# A minibinder against glucose-inhibited division protein B

The target is glucose-inhibited division protein B from a Thermoleophilaceae bacterium.

Target sequence: MLDALSGVEVPEVCSAERIADVGAGAGFPGLVLAIELPGAQVDLVESARRKADLIGRLIEAAAIPNARPVRARAEEWAAGEGAGAYDVVTARAVGPLAVLAEYAAPLLREGGVLVAWKGTVSEEEDAGGRRAAVELGLAPRDPLAVKPFPEARDRRLYVYEKTGPTPSRYPRRPGIAGKRPL

Starting binder sequence: SNALAKAFKQFFALLGKVMEESEDEDDEELNYFEELGEDLFGEFFRIVKKAERARKSGSKEERKKVEAESEKFFKKIRKALEFMSRYLRKRRQ

All structures and binding effects here are computed predictions; none has been measured.

## Along the binder's second helix

The first mutant changes Ala51 to Leu in the binder's second helix, and predicted binding is essentially unchanged. Neither side chain keeps up a contact with the target, so the added hydrophobic surface has nothing there to cover. Elsewhere, binder Asn2 comes away from target Pro150 at no evident cost. The parent sequence, meaning the best design so far and the one each new mutant is built on, is still the starting design.

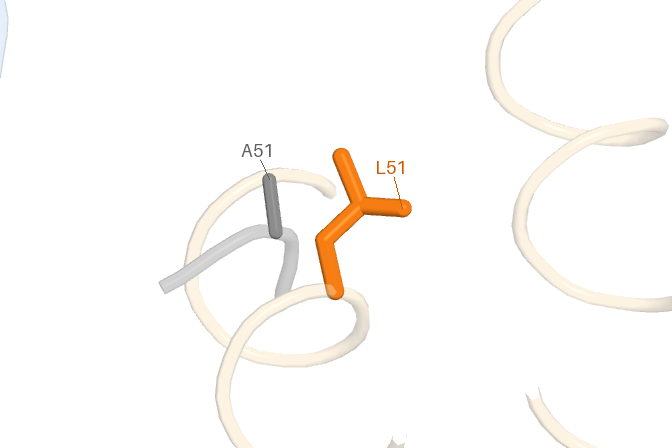
Binder Ala51 to Leu, with the old side chain gray and the new one orange; target residues are blue in close-ups, but none is near enough to appear here. Each close-up shows one of several predicted models, with close polar atoms joined by dashes; a bond that most other predictions lack is treated as absent in the text.

Next, Ser1 to Glu at the binder's N-terminus is combined with Glu38 to Gly in the second helix. The predicted effect is strongly negative. In the parent sequence, Ser1 only grazes target Met1, whereas Glu38 lies against target Arg57 and forms a salt bridge with it. The mutant cannot be placed reliably on the target, so there are no new contacts to examine. Glycine removes the side chain and tends to destabilize a helix, which makes it a plausible culprit, though Glu1 may contribute.

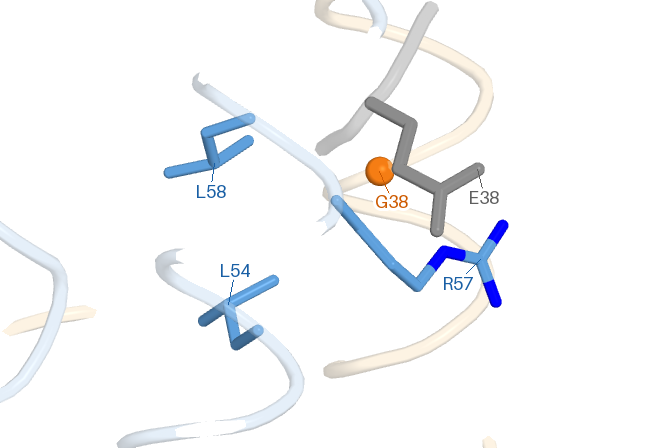
Binder Glu38 to Gly, beside target Leu54, Arg57 and Leu58.

Changing Phe8 to Ser in the binder's first helix and Phe45 to Leu in the second is predicted to impair binding severely. The original rings both cover nonpolar surface, Phe8 against target Phe28 and Phe45 against target Ile35 and Ala62. Serine is small and polar, while leucine stays hydrophobic but has a different shape and less reach. No dependable binding mode emerges, probably because hydrophobic packing is lost, although the damage cannot be divided between the substitutions.

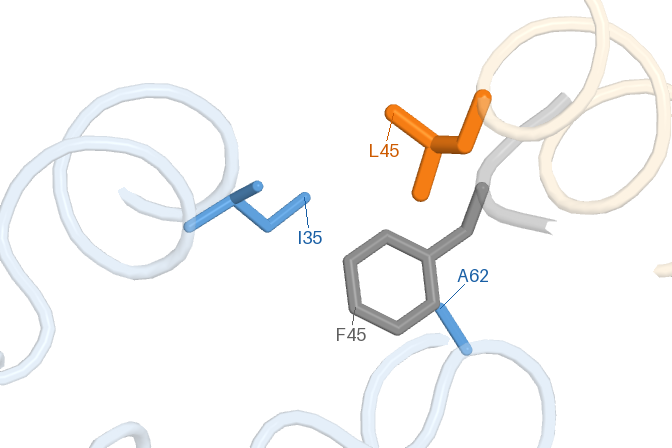
Binder Phe45 to Leu, with target Ile35 and Ala62.

## Polar contacts near target Arg50, Lys51 and Glu151

With Asn31 to Trp alone, early in the binder's second helix, the modelled interface deteriorates sharply. Asn31 hydrogen-bonds to target Arg50, and its compact amide is a natural acceptor for a guanidinium group. Tryptophan is much larger and has no equivalent acceptor. The mutant's position on the target is uncertain, so crowding and loss of that bond are likely explanations only.

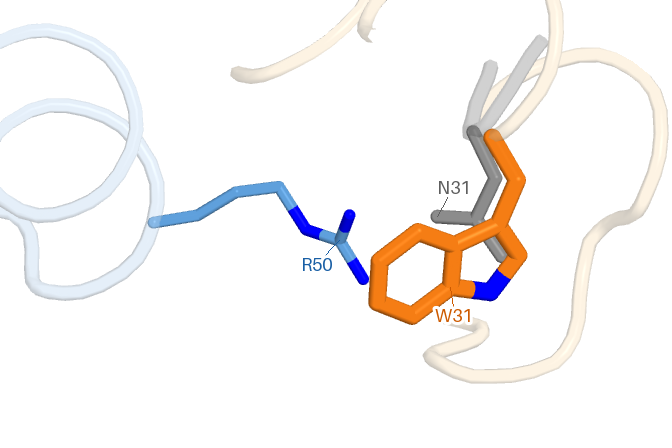
Binder Asn31 to Trp, next to target Arg50.

Lys6 to Arg, in the binder's first helix, leaves predicted binding about where it was. The lysine rests on target Phe149 and pairs with target Glu151, while the arginine, despite having the same charge, makes no lasting contact. That these interactions can go with so little effect suggests they contribute little. The parent sequence keeps its lysine.

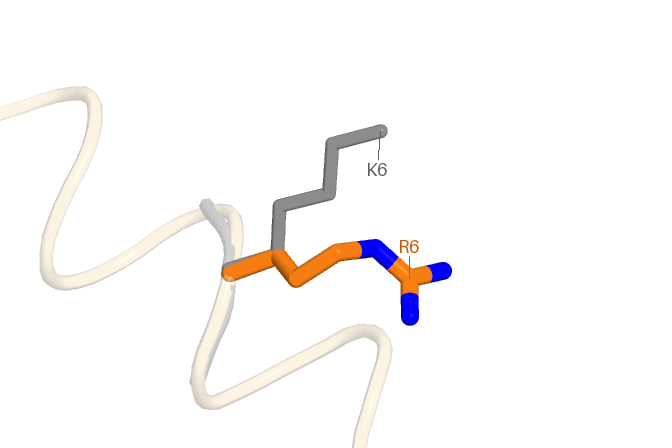
Binder Lys6 to Arg, with the old binder laid onto the new pose and no target residue close enough to draw.

A double mutant takes Glu20 to Arg in the binder's first helix and Asn31 to Arg in the second, and predicted binding is greatly reduced. Glu20 normally packs against target Lys51 and forms a salt bridge to it, while Asn31 holds target Arg50. Each substitution replaces the partner of a basic residue with another positive charge. Repulsion is a reasonable inference, but the mutant gives no trustworthy complex in which to check it.

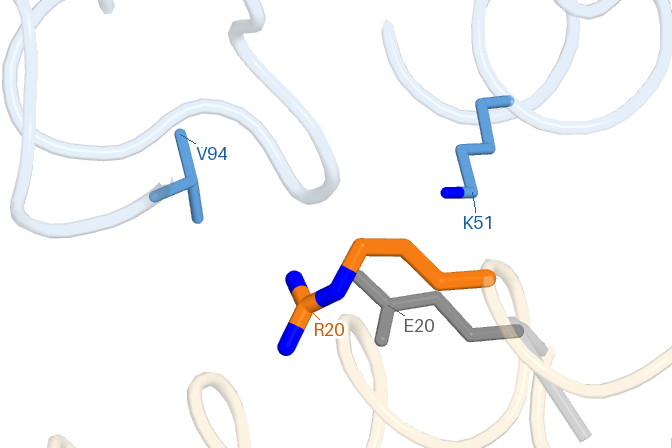
Binder Glu20 to Arg, with target Lys51 and Val94.

The binder's Asn31 to Tyr substitution has a negative predicted effect, though a less severe one than tryptophan. The tyrosine ring lies against target Arg50, but the hydrogen bond is gone. Farther off, binder Phe12 loses its packing with target Ala26, and binder Asn2 with target Pro150, which may reflect a shift in how the binder sits. Taken together, the tryptophan, arginine and tyrosine mutants suggest that a small hydrogen-bond acceptor suits position 31 better than a large side chain.

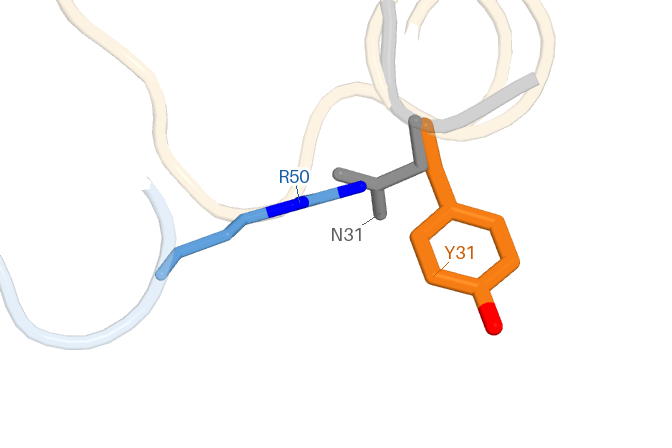
Binder Asn31 to Tyr near target Arg50, with the old binder superimposed on the new pose.

## The hydrophobic surface around target Phe28 and Leu58

Lys6 to Leu in the binder's first helix, together with Phe45 to Gln in the second, is predicted to impair binding heavily. Leucine cannot reproduce the salt bridge to target Glu151, and glutamine brings a polar amide to the place where a ring covered target Ile35 and Ala62. The new contacts cannot be established. Since the Lys6 contacts were lost harmlessly in the arginine mutant, suspicion falls more on position 45, although this pair does not isolate it.

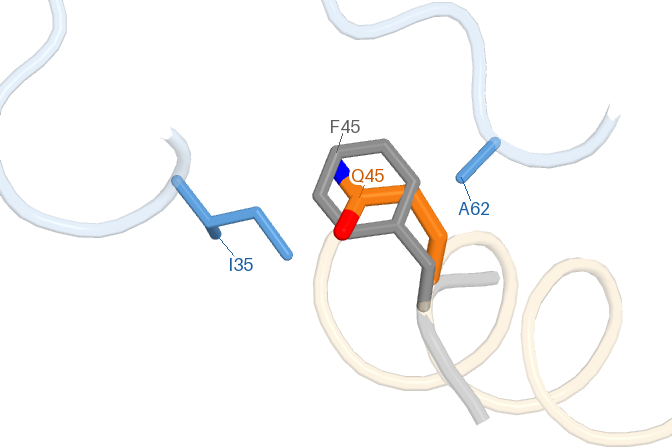
Binder Phe45 to Gln, beside target Ile35 and Ala62.

When Phe12 to Tyr in the binder's first helix accompanies Gly42 to Leu in the second, predicted binding is reduced. Phe12 sits among target Ala26, Phe28 and Leu58, and Gly42 just brushes target Ala61. A tyrosine hydroxyl could be costly to bury in such nonpolar surroundings, and leucine may need more room than glycine leaves. Either could be responsible, and the mutant's placement is too uncertain to decide.

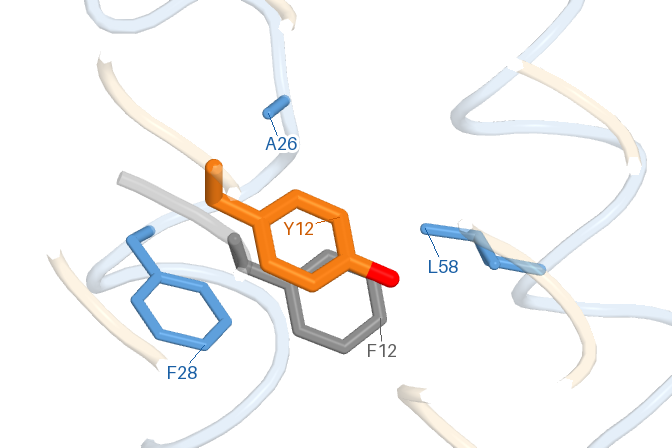
Binder Phe12 to Tyr, among target Ala26, Phe28 and Leu58.

Another mutant carries Asn2 to Met at the start of the binder's first helix and Gly37 to Trp in the second. The modelled interface deteriorates greatly, and no convincing arrangement of the two proteins remains. In the parent sequence, Asn2 touches target Pro150 and Gly37 comes just within reach of target Leu58. A glycine that close to the target may leave no space for an indole ring, though an effect of the methionine cannot be excluded.

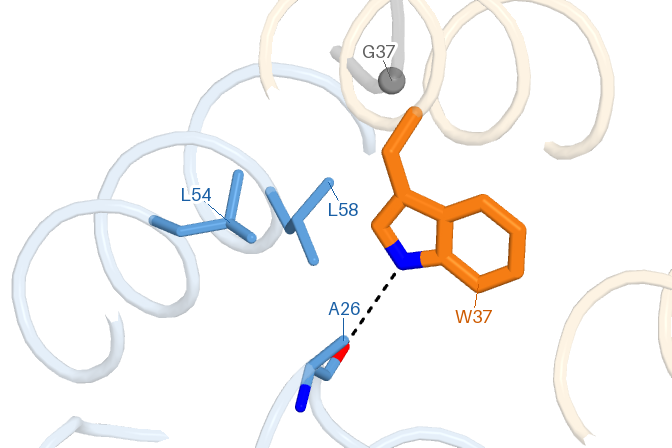
Binder Gly37 to Trp, with target Ala26, Leu54 and Leu58.

On its own, Phe12 to Arg in the binder's first helix has a large negative predicted effect. The ring that fits against target Ala26, Phe28 and Leu58 gives way to a flexible, charged side chain, and the binder no longer settles into a defined position. Burying a guanidinium group here would mean stripping its water with little in return. Along with the tyrosine mutant, this suggests that the site prefers a wholly nonpolar side chain.

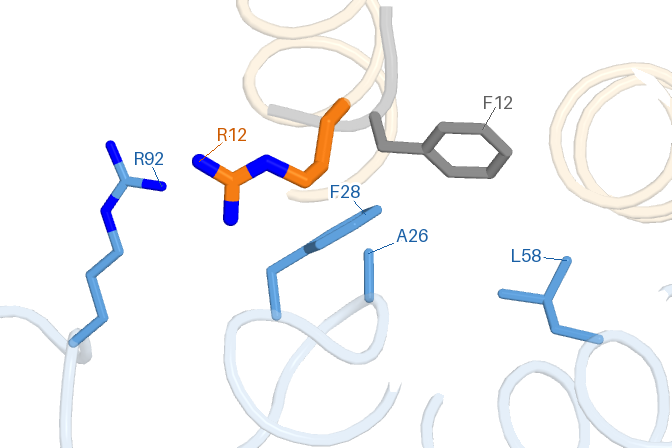
Binder Phe12 to Arg, with target Ala26, Phe28, Leu58 and Arg92.

## Target arginines and their surroundings

Leu30 to Phe and Glu34 to Ile, a turn apart in the binder's second helix, together reduce predicted binding sharply. Both original side chains lie against target Arg50, and Glu34 also forms salt bridges with target Arg50 and Arg57. Isoleucine cannot supply that charge, and phenylalanine may fit poorly in the leucine's place. With no reliable model of the mutant complex, both remain possible causes. The parent sequence is still the starting design.

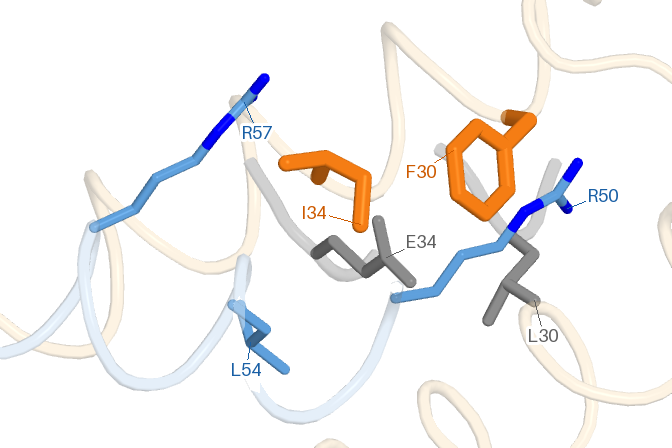
Binder Glu34 to Ile and Leu30 to Phe, beside target Arg50, Leu54 and Arg57.

Ala13 to Asp, in the binder's first helix, is predicted to improve binding. The alanine has no consistent contact with the target, whereas the aspartate forms a salt bridge with target Arg92. Binder Lys9 already brings a positive charge near that arginine, so the carboxylate may also ease an unfavorable pairing. As the only substitution, Asp13 can take the credit, and it enters the parent sequence.

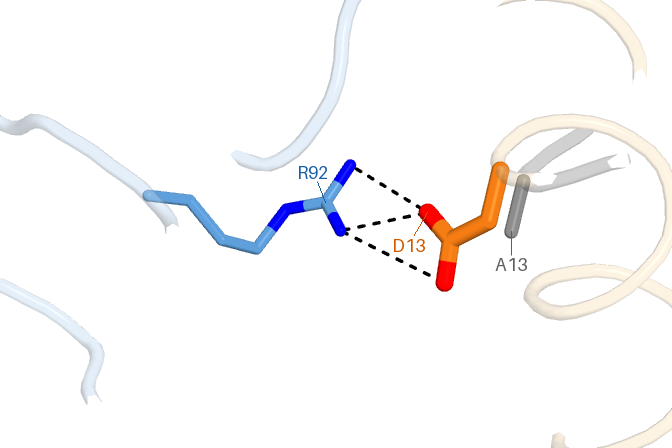
Binder Ala13 to Asp, next to target Arg92.

On this new background, Lys6 to Arg recurs in the binder's first helix, and the predicted effect is about neutral. Here the lysine only rests on target Phe149, while the arginine keeps that packing and adds a salt bridge to target Glu151. The same substitution has now lost this bridge in one setting and gained it in another without much consequence, so the bridge appears to matter little. Arg6 is not carried forward.

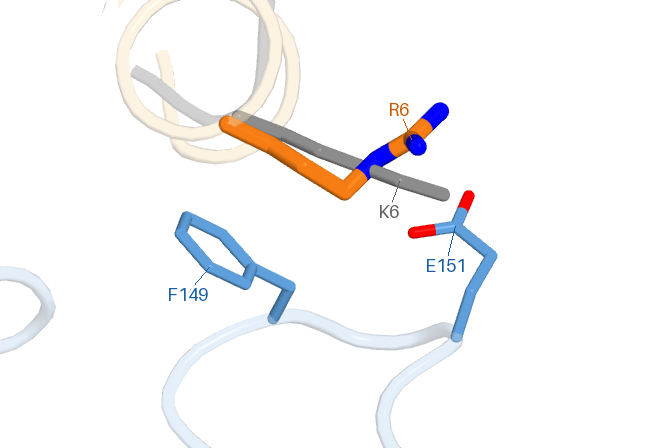
Binder Lys6 to Arg, with target Phe149 and Glu151.

With Glu38 to Val in the binder's second helix, the modelled interface improves. Valine gives up the salt bridge to target Arg57 but still packs against that residue. The surrounding charges rearrange: binder Glu35 gains a bridge to Arg57, binder Glu34 loses its own, and binder Lys9 is no longer close to the like charge of target Arg155.

Position 38 evidently does not need an acid. It may instead need a side chain to lie against the arginine, which glutamate and valine both offer and the earlier glycine does not. Val38 joins Asp13 in the parent sequence.

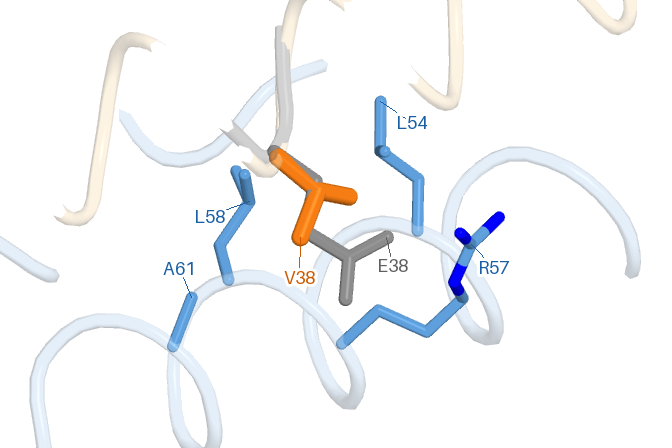
Binder Glu38 to Val, with target Leu54, Arg57, Leu58 and Ala61.

The next mutant pairs Gly16 to Glu in the binder's first helix with Glu35 to Gln in the second, and predicted binding is improved. Gly16 scarcely reaches target Lys51. The glutamate packs against target Gly25 and Lys51, forms a salt bridge with that lysine, and hydrogen-bonds to the backbone of target Ala26. Meanwhile, Gln35 holds target Arg57 through a hydrogen bond in place of a salt bridge, and binder Glu34 recovers its bridge to Arg57.

Filling the space at position 16 with a complementary charge is an attractive explanation, but the rearrangement around Arg57 could also help. Both substitutions pass into the parent sequence.

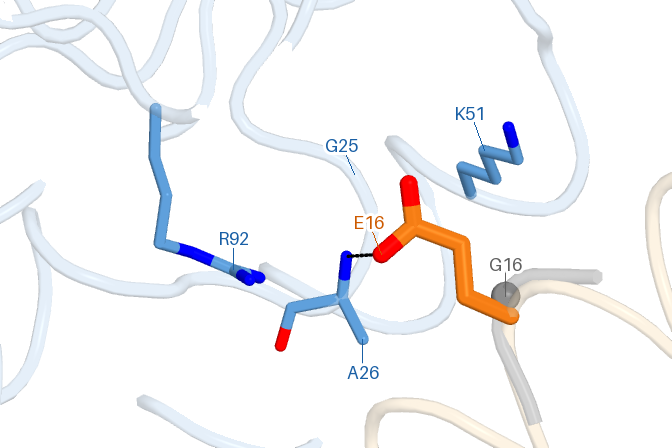
Binder Gly16 to Glu, with target Gly25, Ala26, Lys51 and Arg92.

## The edge by the target's N-terminus

Lys9 to Arg in the binder's first helix, with Val48 to Ser in the second, makes no appreciable difference to predicted binding. Like the lysine, Arg9 sits near the positive charge of target Arg92. It gains a salt bridge to target Asp3 but also approaches target Arg155. Position 48 has no persistent target contact in either form. Elsewhere, binder Leu15 leaves target Leu54, and the bridges from binder Lys6 to target Glu151 and from binder Glu16 to target Lys51 disappear. Gains and losses may cancel, and the parent sequence is retained.

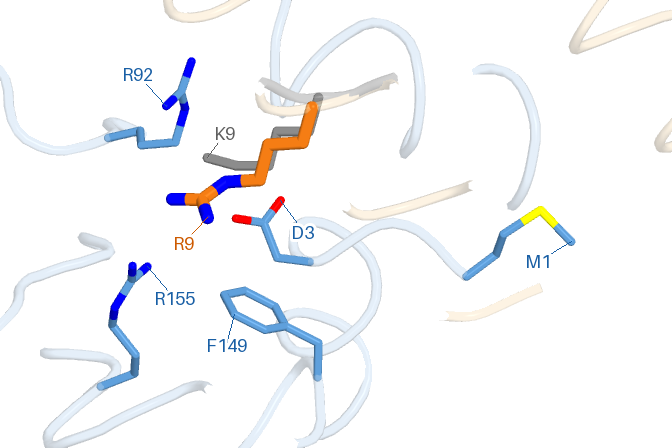
Binder Lys9 to Arg, with target Met1, Asp3, Arg92, Phe149 and Arg155.

Asn2 to Leu and Ala5 to Trp, both early in the binder's first helix, leave predicted binding roughly unchanged. Where Asn2 now only skims target Pro150, leucine packs against target Met1, Phe149 and Pro150. Ala5 touches target Met1, and tryptophan extends that contact to target Leu2, Leu5, Phe28 and Val32. Farther along the helix, however, binder Leu15 loses target Leu54 and binder Glu16 loses its bridge to target Lys51. Packing at one end may come at the expense of the other, though the contacts alone do not settle why so much added surface brings no benefit. Neither substitution is kept.

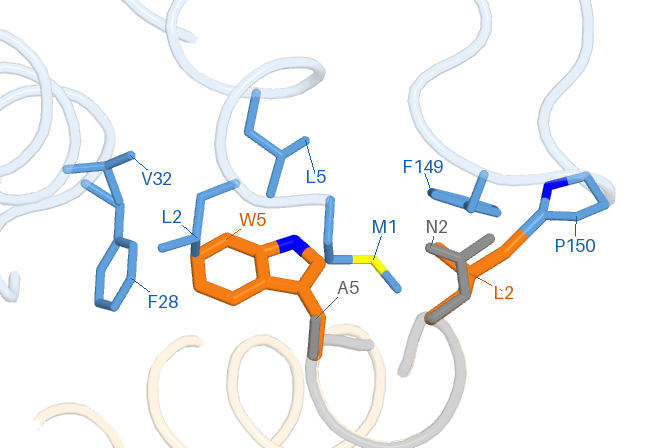
Binder Ala5 to Trp and Asn2 to Leu, with target Met1, Leu2, Leu5, Phe28, Val32, Phe149 and Pro150.

## The interface as a whole

The best design carries Ala13 to Asp, Gly16 to Glu, Glu35 to Gln and Glu38 to Val. Its predicted binding is greatly improved over the start, and its interface is modelled with confidence.

Final binder sequence: SNALAKAFKQFFDLLEKVMEESEDEDDEELNYFEQLGVDLFGEFFRIVKKAERARKSGSKEERKKVEAESEKFFKKIRKALEFMSRYLRKRRQ

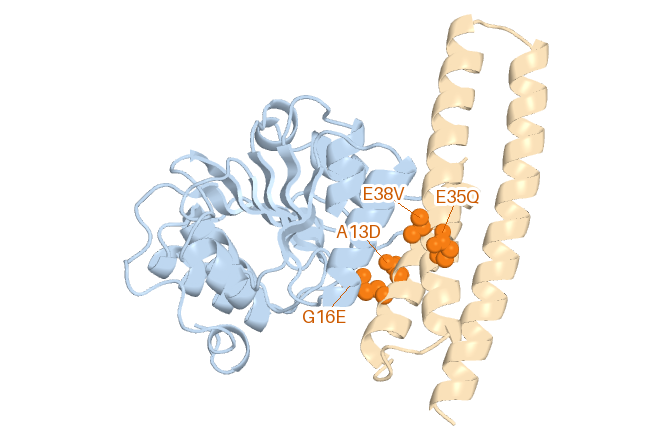
The whole final complex, with the target pale blue, the binder pale orange and the side chains that differ from the start as orange spheres.

The predictions favor a binder that covers the target's hydrophobic surface with nonpolar rings. Binder Phe12, against target Ala26, Phe28 and Leu58, has the most direct support. Binder Phe8 on target Phe28 and binder Phe45 on target Ile35 also look worth keeping, although they are changed only in double mutants. Binder Phe41 spans target Phe28, Leu31, Leu58, Ala62 and Ile64, but is never substituted, so its importance is inferred from structure alone.

Around these rings, the predictions favor acidic or polar partners for the target's basic residues. On the binder, that means Asp13 for target Arg92, Glu16 and Glu20 for target Lys51, Glu25 for target Arg49, Asn31 and Glu34 for target Arg50, and Glu34 and Gln35 for target Arg57. These long target side chains also offer packing surface, which binder Met19, Leu30 and Val38 use, and at position 38 valine is preferred to another acid.

The predictions argue against polar or charged replacements for the binder's interface phenylalanines and against bulky rings at position 31. With the weaker evidence of double mutants, they also discourage positive charges facing target Arg50 and Lys51, removal of the acid at binder position 34, glycine at 38, and large side chains at 37 or 42. Extra contacts from binder positions 2, 5, 6 and 9 bring no clear predicted gain.